# Mutating a minibinder against holo-[acyl-carrier-protein] synthase

The surface covered by this 63-residue minibinder is mostly helical, with adjoining loops and a short stretch of strand. It belongs to holo-[acyl-carrier-protein] synthase from a Chloroflexota bacterium, whose sequence here may represent a single domain. Every structure and binding outcome below comes from computation rather than experiment.

Target sequence: MPVVGVDIVEIPRIRAALARHTDGFRRRVYTELEWEQCGRSDASLAGRFASKEAVMKALGVGGMAFRDIEIVRTPSGQPAVRLSGRMLLRAQRLGIRSISVSISHSRAHAVAVAIAERESVRDGAVSE

Starting binder: MDENNEDIIREAREIIEKLRDLGFEDDADFLQELLEEYMSDDGGNPEELAFFVKIFKDKIEDQ

Predicted structure:
């Protein structure tokens, strides 16, 4: 059975948090690669933040994990999740095979859904 | 301004205490360090402090 997390964030709040001393908020939340890919778009940055929150909710890990969840743009344009540190260890303990995210935004909000898939119990439950 | 600063500082301290009571020590340390930056010399970013106060408040309410 998959685990699901969802989060919504106000894009102007991300913009305001970045506006003064941008290195603080930037360094606490985003990896260098994320900044390179998204740093010119408040909507994209908000989407990454919402994605990290959605993943944390799905895996049950708290706020110090923002940089351990890296959301990268693939050649297809679809975001992909890379885990490290505590988030990777948590995913391993839960038997998580894969994590997918989907991101959308309006003018003022970004929303993300994370779906984590576990090893199938039904495939492993058939005794032979 | 000063009244608003006192309100957010008070709320941040309340959230830090609740995080520690729930055993979320890393989250509490994160917010404590951010609060200390906010209260320091040239001040911090009030929008960043308010942002994370809300994030952790929502996480507490989801417990």
């Amino acid at each position: 059975m998959p685990v699901v997390g969802v989060d919504i964030v106000e894009i102007p709040r991300i913009r305001a948090a970045l506006a003064r001393h941008t290195d603080g908020f930037r360094r606490r939340v985003y990896t260098e690669l994320e900044w390179e890919q998204c740093g010119r778009s408040d909507a994209s940055l908000a989407g990454r933040f919402a994605s990290k929150e959605a993943v944390m909710k799905a895996l049950g890990v708290g706020g110090m994990a923002f940089r351990d969840i890296e959301i990268v743009r693939t050649p297809s344009g679809q975001p992909a999740v890379r885990l490290s540190g505590r988030m990777l260890l948590r995913a391993q303990r839960l038997g998580i095979r894969s994590i997918s995210v989907s991101i959308s935004h309006s003018r003022a909000h970004a929303v993300a859904v994370a779906i984590a898939e576990r090893e199938s119990v039904r495939d492993g439950a058939v005794s032979e | 301004m000063d009244e608003n600063n006192e309100d957010i500082i008070r709320e941040a301290r309340e959230i830090i205490e609740k995080l520690r009571d729930l055993g979320f020590e890393d989250d509490a340390d994160f917010l404590q360090e951010l609060l200390e930056e906010y209260m320091s010399d040239d001040g911090g970013n009030p929008e960043e402090l308010a942002f994370f106060v809300k994030i952790f408040k929502d996480k507490i309410e989801d417990q």

Each trial mutates the best binder so far, called the reference, and is compared with it. The first reference is the starting binder, which the model cannot place reliably on the target.

## Trial 1

How do E to D at position 47 and F to W at position 52 affect complex formation?

Result: Complex formation is predicted to be favoured, and this variant becomes the reference. The binder now has a defined pose, with both residues on helix 3. D47 rests against target A16, while W52 nestles among target F25, V29, F49 and F66. The larger ring plausibly fills this hydrophobic patch better, though neither mutation is tested alone.

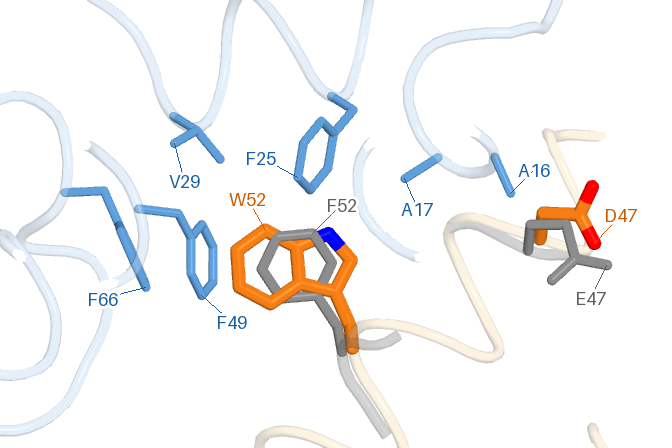
Mutations at binder positions 47 and 52 near target A16, F25, V29, F49 and F66, with old side chains gray, new ones orange and target residues blue. Throughout, dashed lines are the polar contacts of just the one model drawn; only those that persist from model to model count as bonds in the text.

## Trial 2

What is the binding verdict on L to K at position 34 with E to L at position 37?

Result: Unfavorable, with much weaker predicted binding. On the reference's helix 2, L34 grazes target R28 and E37 forms a salt bridge with it. Removing the acid while adding a positive charge nearby may explain why no reliable pose remains.

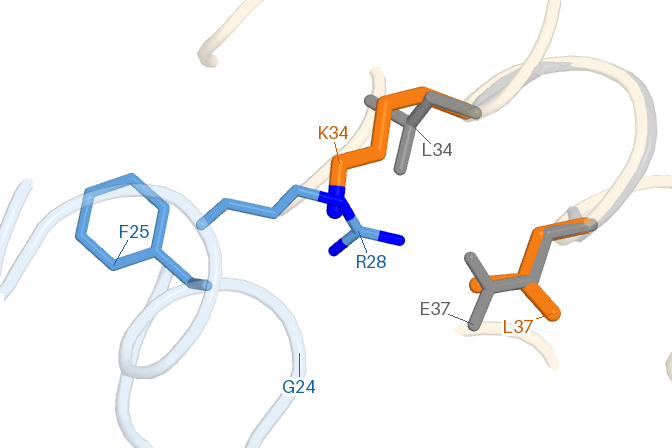
Mutations at binder positions 34 and 37, overlaid on the reference pose near target F25 and R28.

## Trial 3

Can I make D to H at position 26, F to L at 30, N to P at 45 and F to V at 56 without losing binding?

Result: No, binding is predicted to drop, and the pose becomes uncertain. In the reference, D26 pairs with target R86, F30 lies against target R28 and M64, and F56 also meets M64. Loop residue N45 hydrogen-bonds to the backbone of target A17, which proline cannot donate to. Any of these changes could contribute.

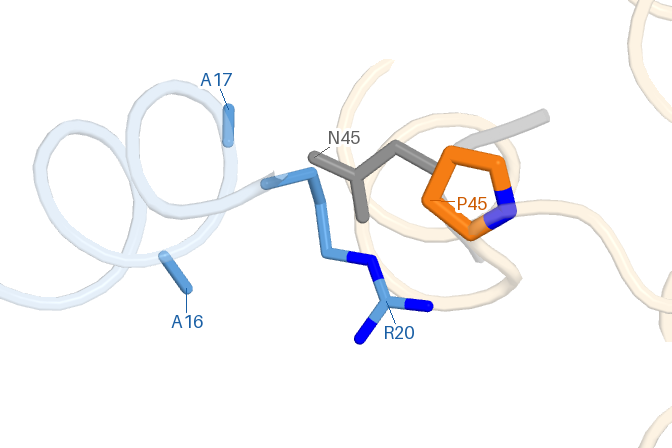
N to P at binder position 45, overlaid on the reference pose near target A16, A17 and R20.

## Trial 4

In the model, do E to D at position 48 and A to I at position 50 tighten or loosen the complex?

Result: They loosen the modelled complex greatly, leaving its arrangement unclear. Reference E48, on helix 3, lies against target A17 and F25 and forms a salt bridge with target R28. Aspartate keeps the charge but may lack the reach. A50 hydrogen-bonds to target R13 through its backbone, so isoleucine's effect is less obvious.

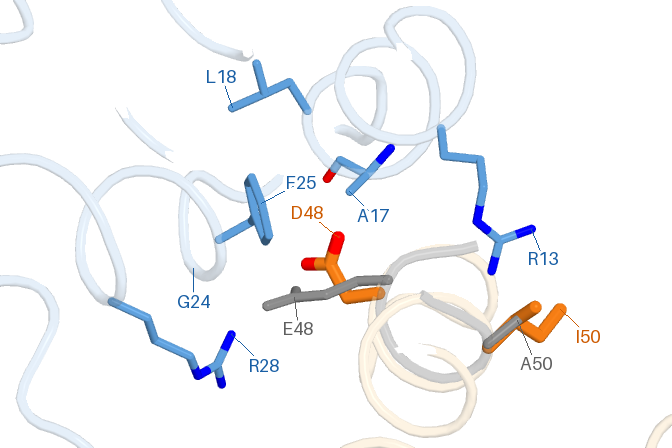
Mutations at binder positions 48 and 50, overlaid on the reference pose near target R13, A17, F25 and R28.

## Trial 5

What happens to complex formation with F to N at position 30, L to M at 34, F to Y at 51 and D to S at 62?

Result: It is predicted to be strongly disfavoured, with no dependable pose. Reference F51 sits among target V9, R13, I14, A17, F25 and F49, a mostly nonpolar pocket that may not suit a hydroxyl. Asparagine also removes the ring that F30 lays against target R28 and M64. L34 and D62 have only glancing contacts to lose.

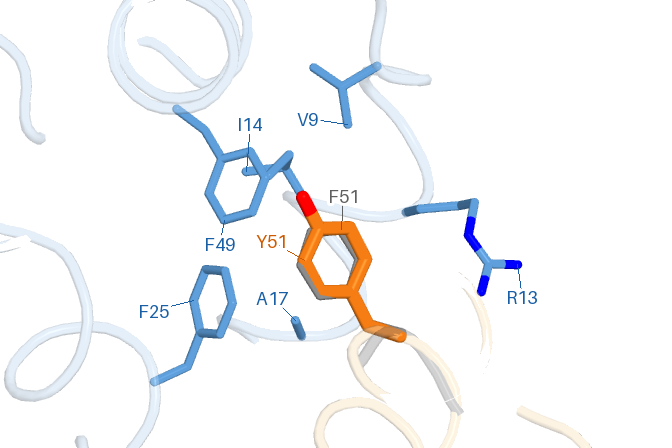
F to Y at binder position 51, overlaid on the reference pose near target V9, I14, F25 and F49.

## Trial 6

How does binding fare with K to H at position 59 and D to G at position 62?

Result: Predicted binding is much weaker, and the binder's placement becomes doubtful. At the end of helix 3, reference K59 only brushes target G62 and G63, and D62 brushes target K57. These light contacts do not explain so large a loss, although glycine can destabilize a helix.

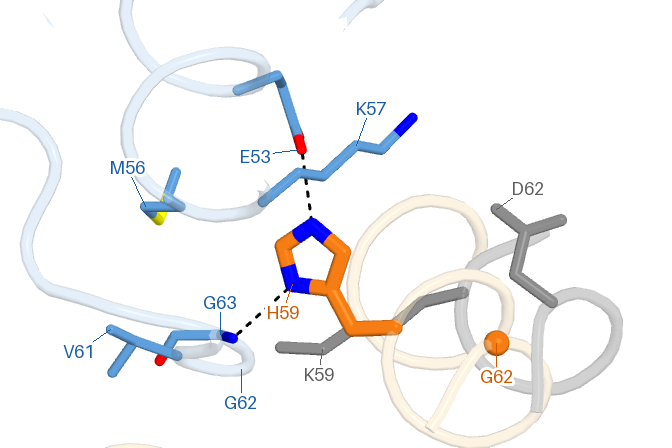
Mutations at binder positions 59 and 62 near target E53, K57, G62 and G63.

## Trial 7

Is binding safe with D to A at position 47 and E to Q at position 48?

Result: No, it is expected to fall sharply, and the model finds no settled pose. Reference D47 touches target A16, and E48 pairs with target R28. Glutamine has glutamate's length without its charge, which suggests the salt bridge matters, though losing D47 may also count.

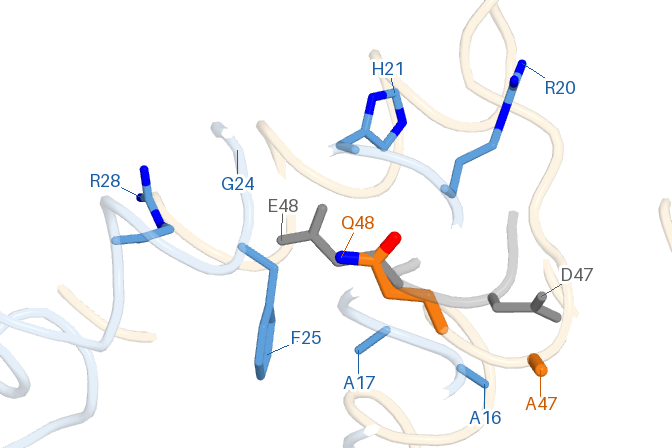
Mutations at binder positions 47 and 48 near target A16, A17, F25 and R28.

## Trial 8

Do E to R at position 48 and K to Q at position 54 tighten or loosen the modelled complex?

Result: They loosen it greatly in the model, and the pose is unresolved. Arginine replaces the acid facing target R28, probably turning attraction into repulsion. Glutamine also shortens the side chain that reference K54 lays against target R13.

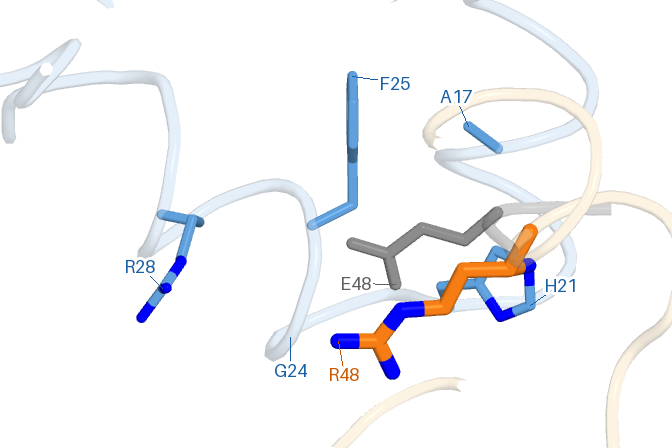
E to R at binder position 48 near target A17, F25 and R28.

## Trial 9

What do D to N at position 27, L to K at 34, E to M at 48 and A to K at 50 do to complex formation?

Result: It is predicted to be strongly disfavoured, with no trustworthy placement. Reference D27 hydrogen-bonds to the backbone of target G63, while L34 and E48 face target R28 and A50 meets target R13. Removing two acids and adding two lysines probably suits this arginine-rich surface poorly.

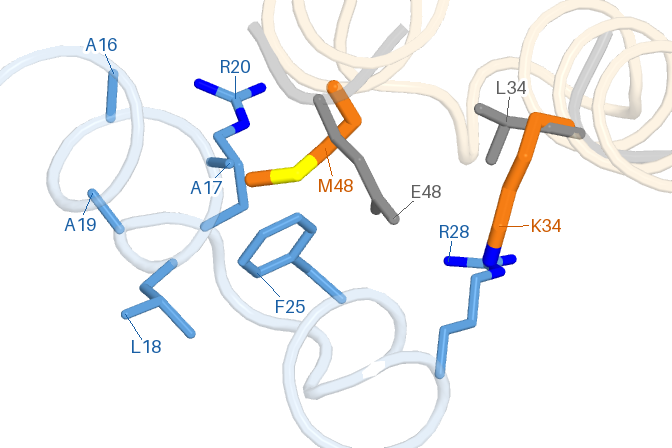
Mutations at binder positions 34 and 48, overlaid on the reference pose near target A17, F25 and R28.

## Trial 10

What is the verdict on E to R at position 48 with F to Y at position 51?

Result: Unfavorable, with far weaker predicted binding and an uncertain pose. The pair reverses the charge facing target R28 and adds a hydroxyl to the ring seated by target V9, I14 and F49. Both mutations appear in earlier losses, but never alone.

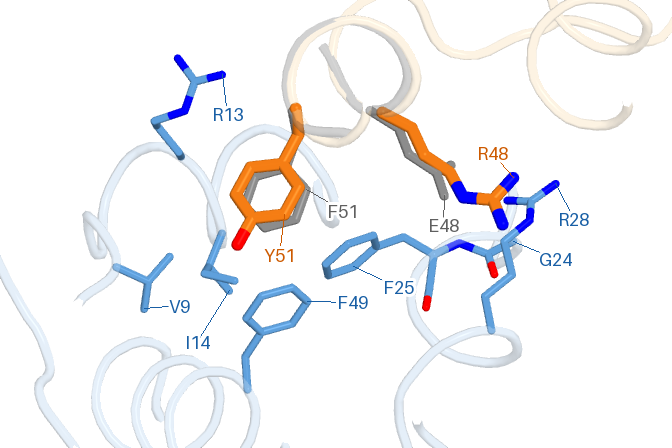
Mutations at binder positions 48 and 51, overlaid on the reference pose near target I14, F25, R28 and F49.

## Trial 11

Can I make E to D at position 48 and F to K at position 51 and keep binding?

Result: No, predicted binding drops steeply, and the binder has no clear position. Aspartate shortens the acid that reaches target R28. Lysine replaces the ring packed against target I14, F25 and F49, where burying a charge would likely be costly.

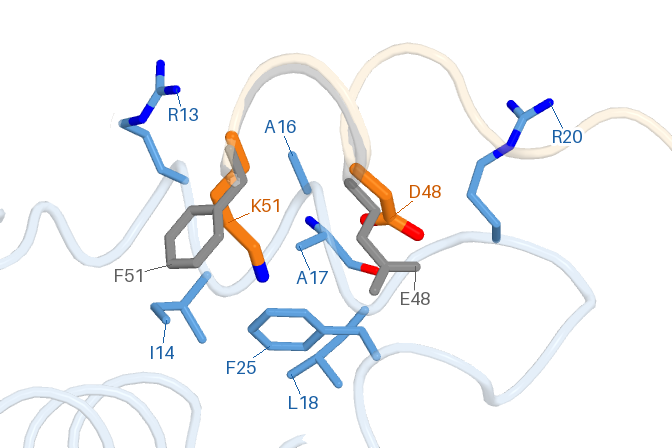
Mutations at binder positions 48 and 51, overlaid on the reference pose near target R13, I14 and F25.

## Trial 12

In the model, is the complex tighter or looser with N to D at position 45 and D to N at position 62?

Result: The modelled complex is looser, and its geometry is in doubt. Reference N45 touches target R20 and hydrogen-bonds to the backbone of target A17. Aspartate cannot donate to a backbone carbonyl, which may outweigh any attraction to R20. D62 only skims target K57, but its lost charge could contribute.

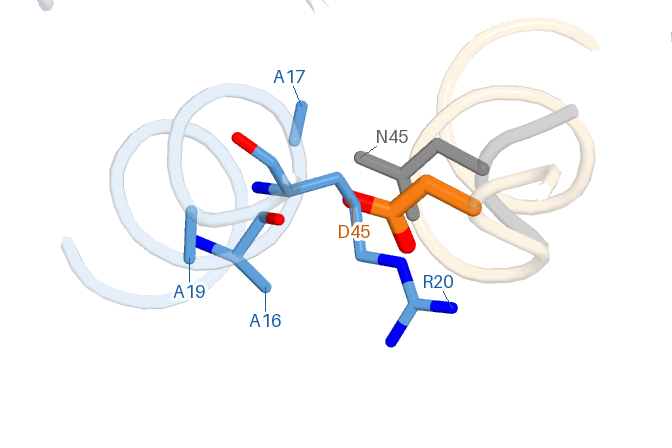
N to D at binder position 45, overlaid on the reference pose near target A16, A17, A19 and R20.

## Trial 13

How does complex formation respond to A to G at position 50 and F to Y at position 51?

Result: It is predicted to be strongly disfavoured, with no convincing pose. Glycine keeps the backbone through which A50 bonds to target R13, but may weaken helix 3. Every variant with Y51 so far loses, consistent with the pocket by target V9 and I14 preferring an unsubstituted ring.

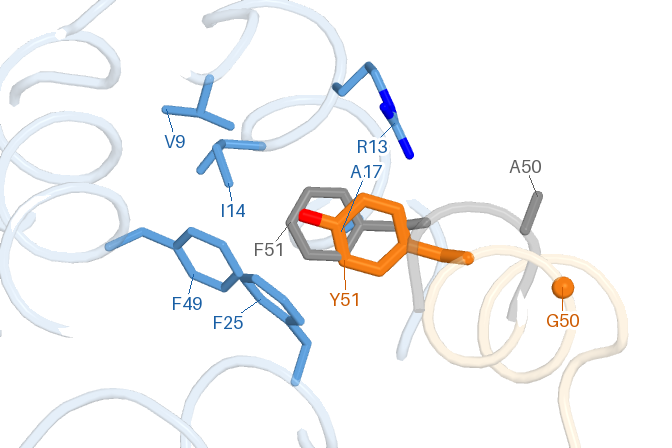
Mutations at binder positions 50 and 51 near target V9, R13, I14, F25 and F49.

## Trial 14

What is the binding verdict on D to E at position 27 with L to V at position 34?

Result: Favorable, with much stronger predicted binding, so this becomes the reference. On helix 2, E27 trades the old hydrogen bond to target G63 for packing against target G62 and M64. V34 sits against target R28, which leucine only grazed.

Elsewhere, binder E37 gains a salt bridge with target R27, the backbone bond to target R13 passes from A50 to F51, and N45 leaves target R20. Helix 2 may be seating more closely, through either mutation or both.

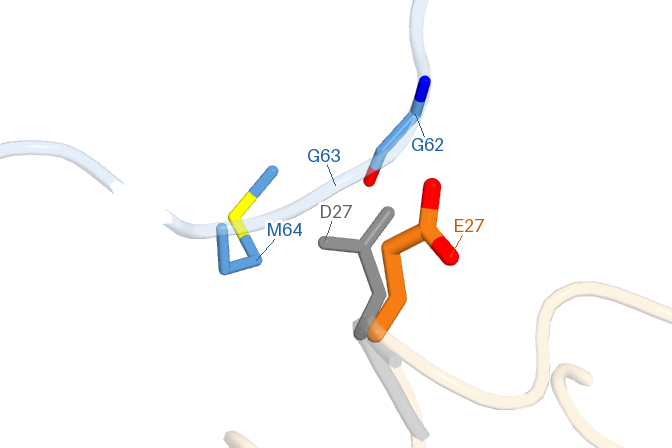
D to E at binder position 27 near target G62, G63 and M64.

## Trial 15

Can I introduce N to P at position 45 and I to R at position 55 without sacrificing binding?

Result: No, binding is predicted to drop. Reference N45 hydrogen-bonds to the backbone of target A16 and A17, whereas proline makes no lasting contact. Reference I55 touches target F49; arginine instead forms salt bridges with target D7 and E53 and bonds to the backbone of target I8. The lost loop contacts may outweigh these gains.

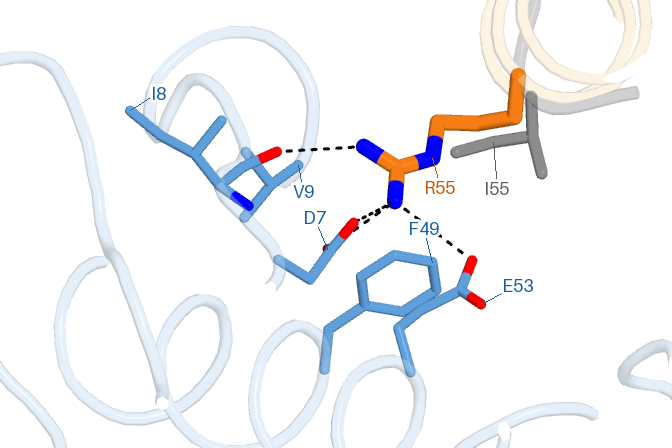
I to R at binder position 55 near target D7, I8, F49 and E53.

## Trial 16

Do E to K at position 37, I to L at 55, F to I at 56 and K to Q at 59 tighten or loosen the modelled complex?

Result: They loosen it greatly in the model, leaving no reliable pose. Reference E37 pairs with target R27 and R28, making charge reversal the likeliest cause. The others seem to risk less: I55 touches target F49, K59 grazes target G62, and F56 has no persistent contact.

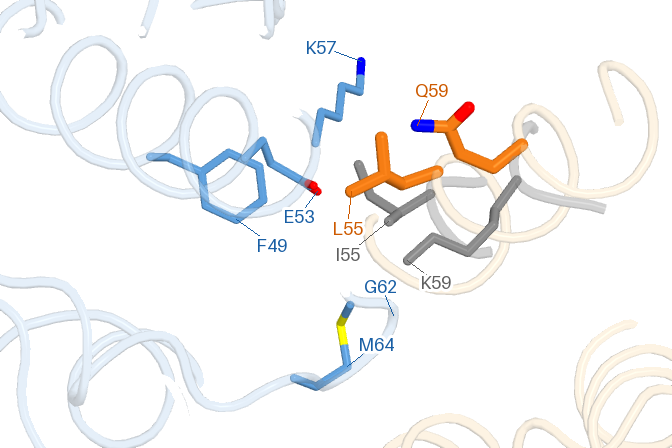
Mutations at binder positions 55 and 59, overlaid on the reference pose near target F49, E53 and G62.

## Trial 17

How is complex formation affected by Q to L at position 32, I to R at 55, F to L at 56 and K to R at 59?

Result: It is predicted to be favoured, and all four mutations are kept. R55 again exchanges contact with target F49 for bonds to target D7, E53 and the I8 backbone. R59 pairs with target E53 and bonds to the G63 backbone, where lysine only brushed G62. L56 gains contact with target M64, while position 32 stays off the interface.

Binder E27 also bonds to target G63, and the backbone bond to target R13 returns to A50. Arginines plausibly suit this acidic patch, and the gain with N45 intact points toward proline as the problem in trial 15. No single mutation is isolated.

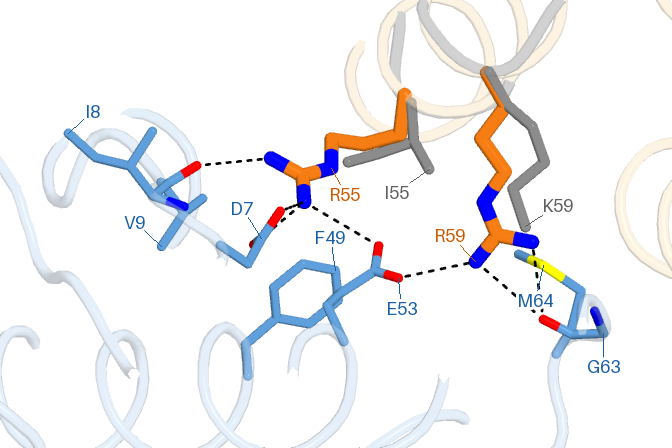
Mutations at binder positions 55 and 59 near target D7, I8, E53 and G63.

## What the target wants

The trial 17 variant is the best overall, combining the mutations from trials 1, 14 and 17. It has a confidently modelled interface and far stronger predicted binding than the start.

Final binder: MDENNEDIIREAREIIEKLRDLGFEDEADFLLEVLEEYMSDDGGNPDELAFWVKRLKDRIEDQ

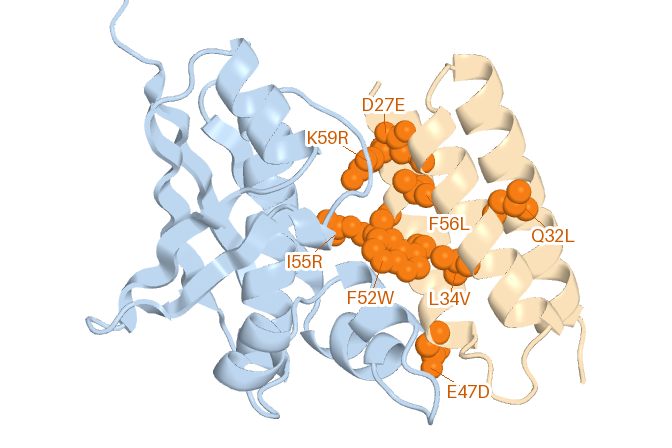
The final complex, with the target pale blue, the binder pale orange and side chains that differ from the start as orange spheres.

The predictions favor a hydrophobic core, with binder F51 and W52 against the patch around target F25 and F49. Binder F30 and L56 cover target M64, and compact V34 meets target R28.

Around that core, they favor matched charges: binder D26 for target R86, E37 for target R27 and R28, and E48 for target R28. Binder R55 and R59 answer the acidic patch at target D7 and E53. Binder N45 and E27 supply hydrogen bonds to the target's backbone, while D47, A50 and K54 line target A16 and R13.

The predictions disfavor variants that remove or reverse the charge at binder position 37 or 48, shorten E48, place tyrosine or lysine at 51, put lysine at 34, or replace N45 with proline or aspartate. Because every trial combines mutations, these single-position preferences remain inferences.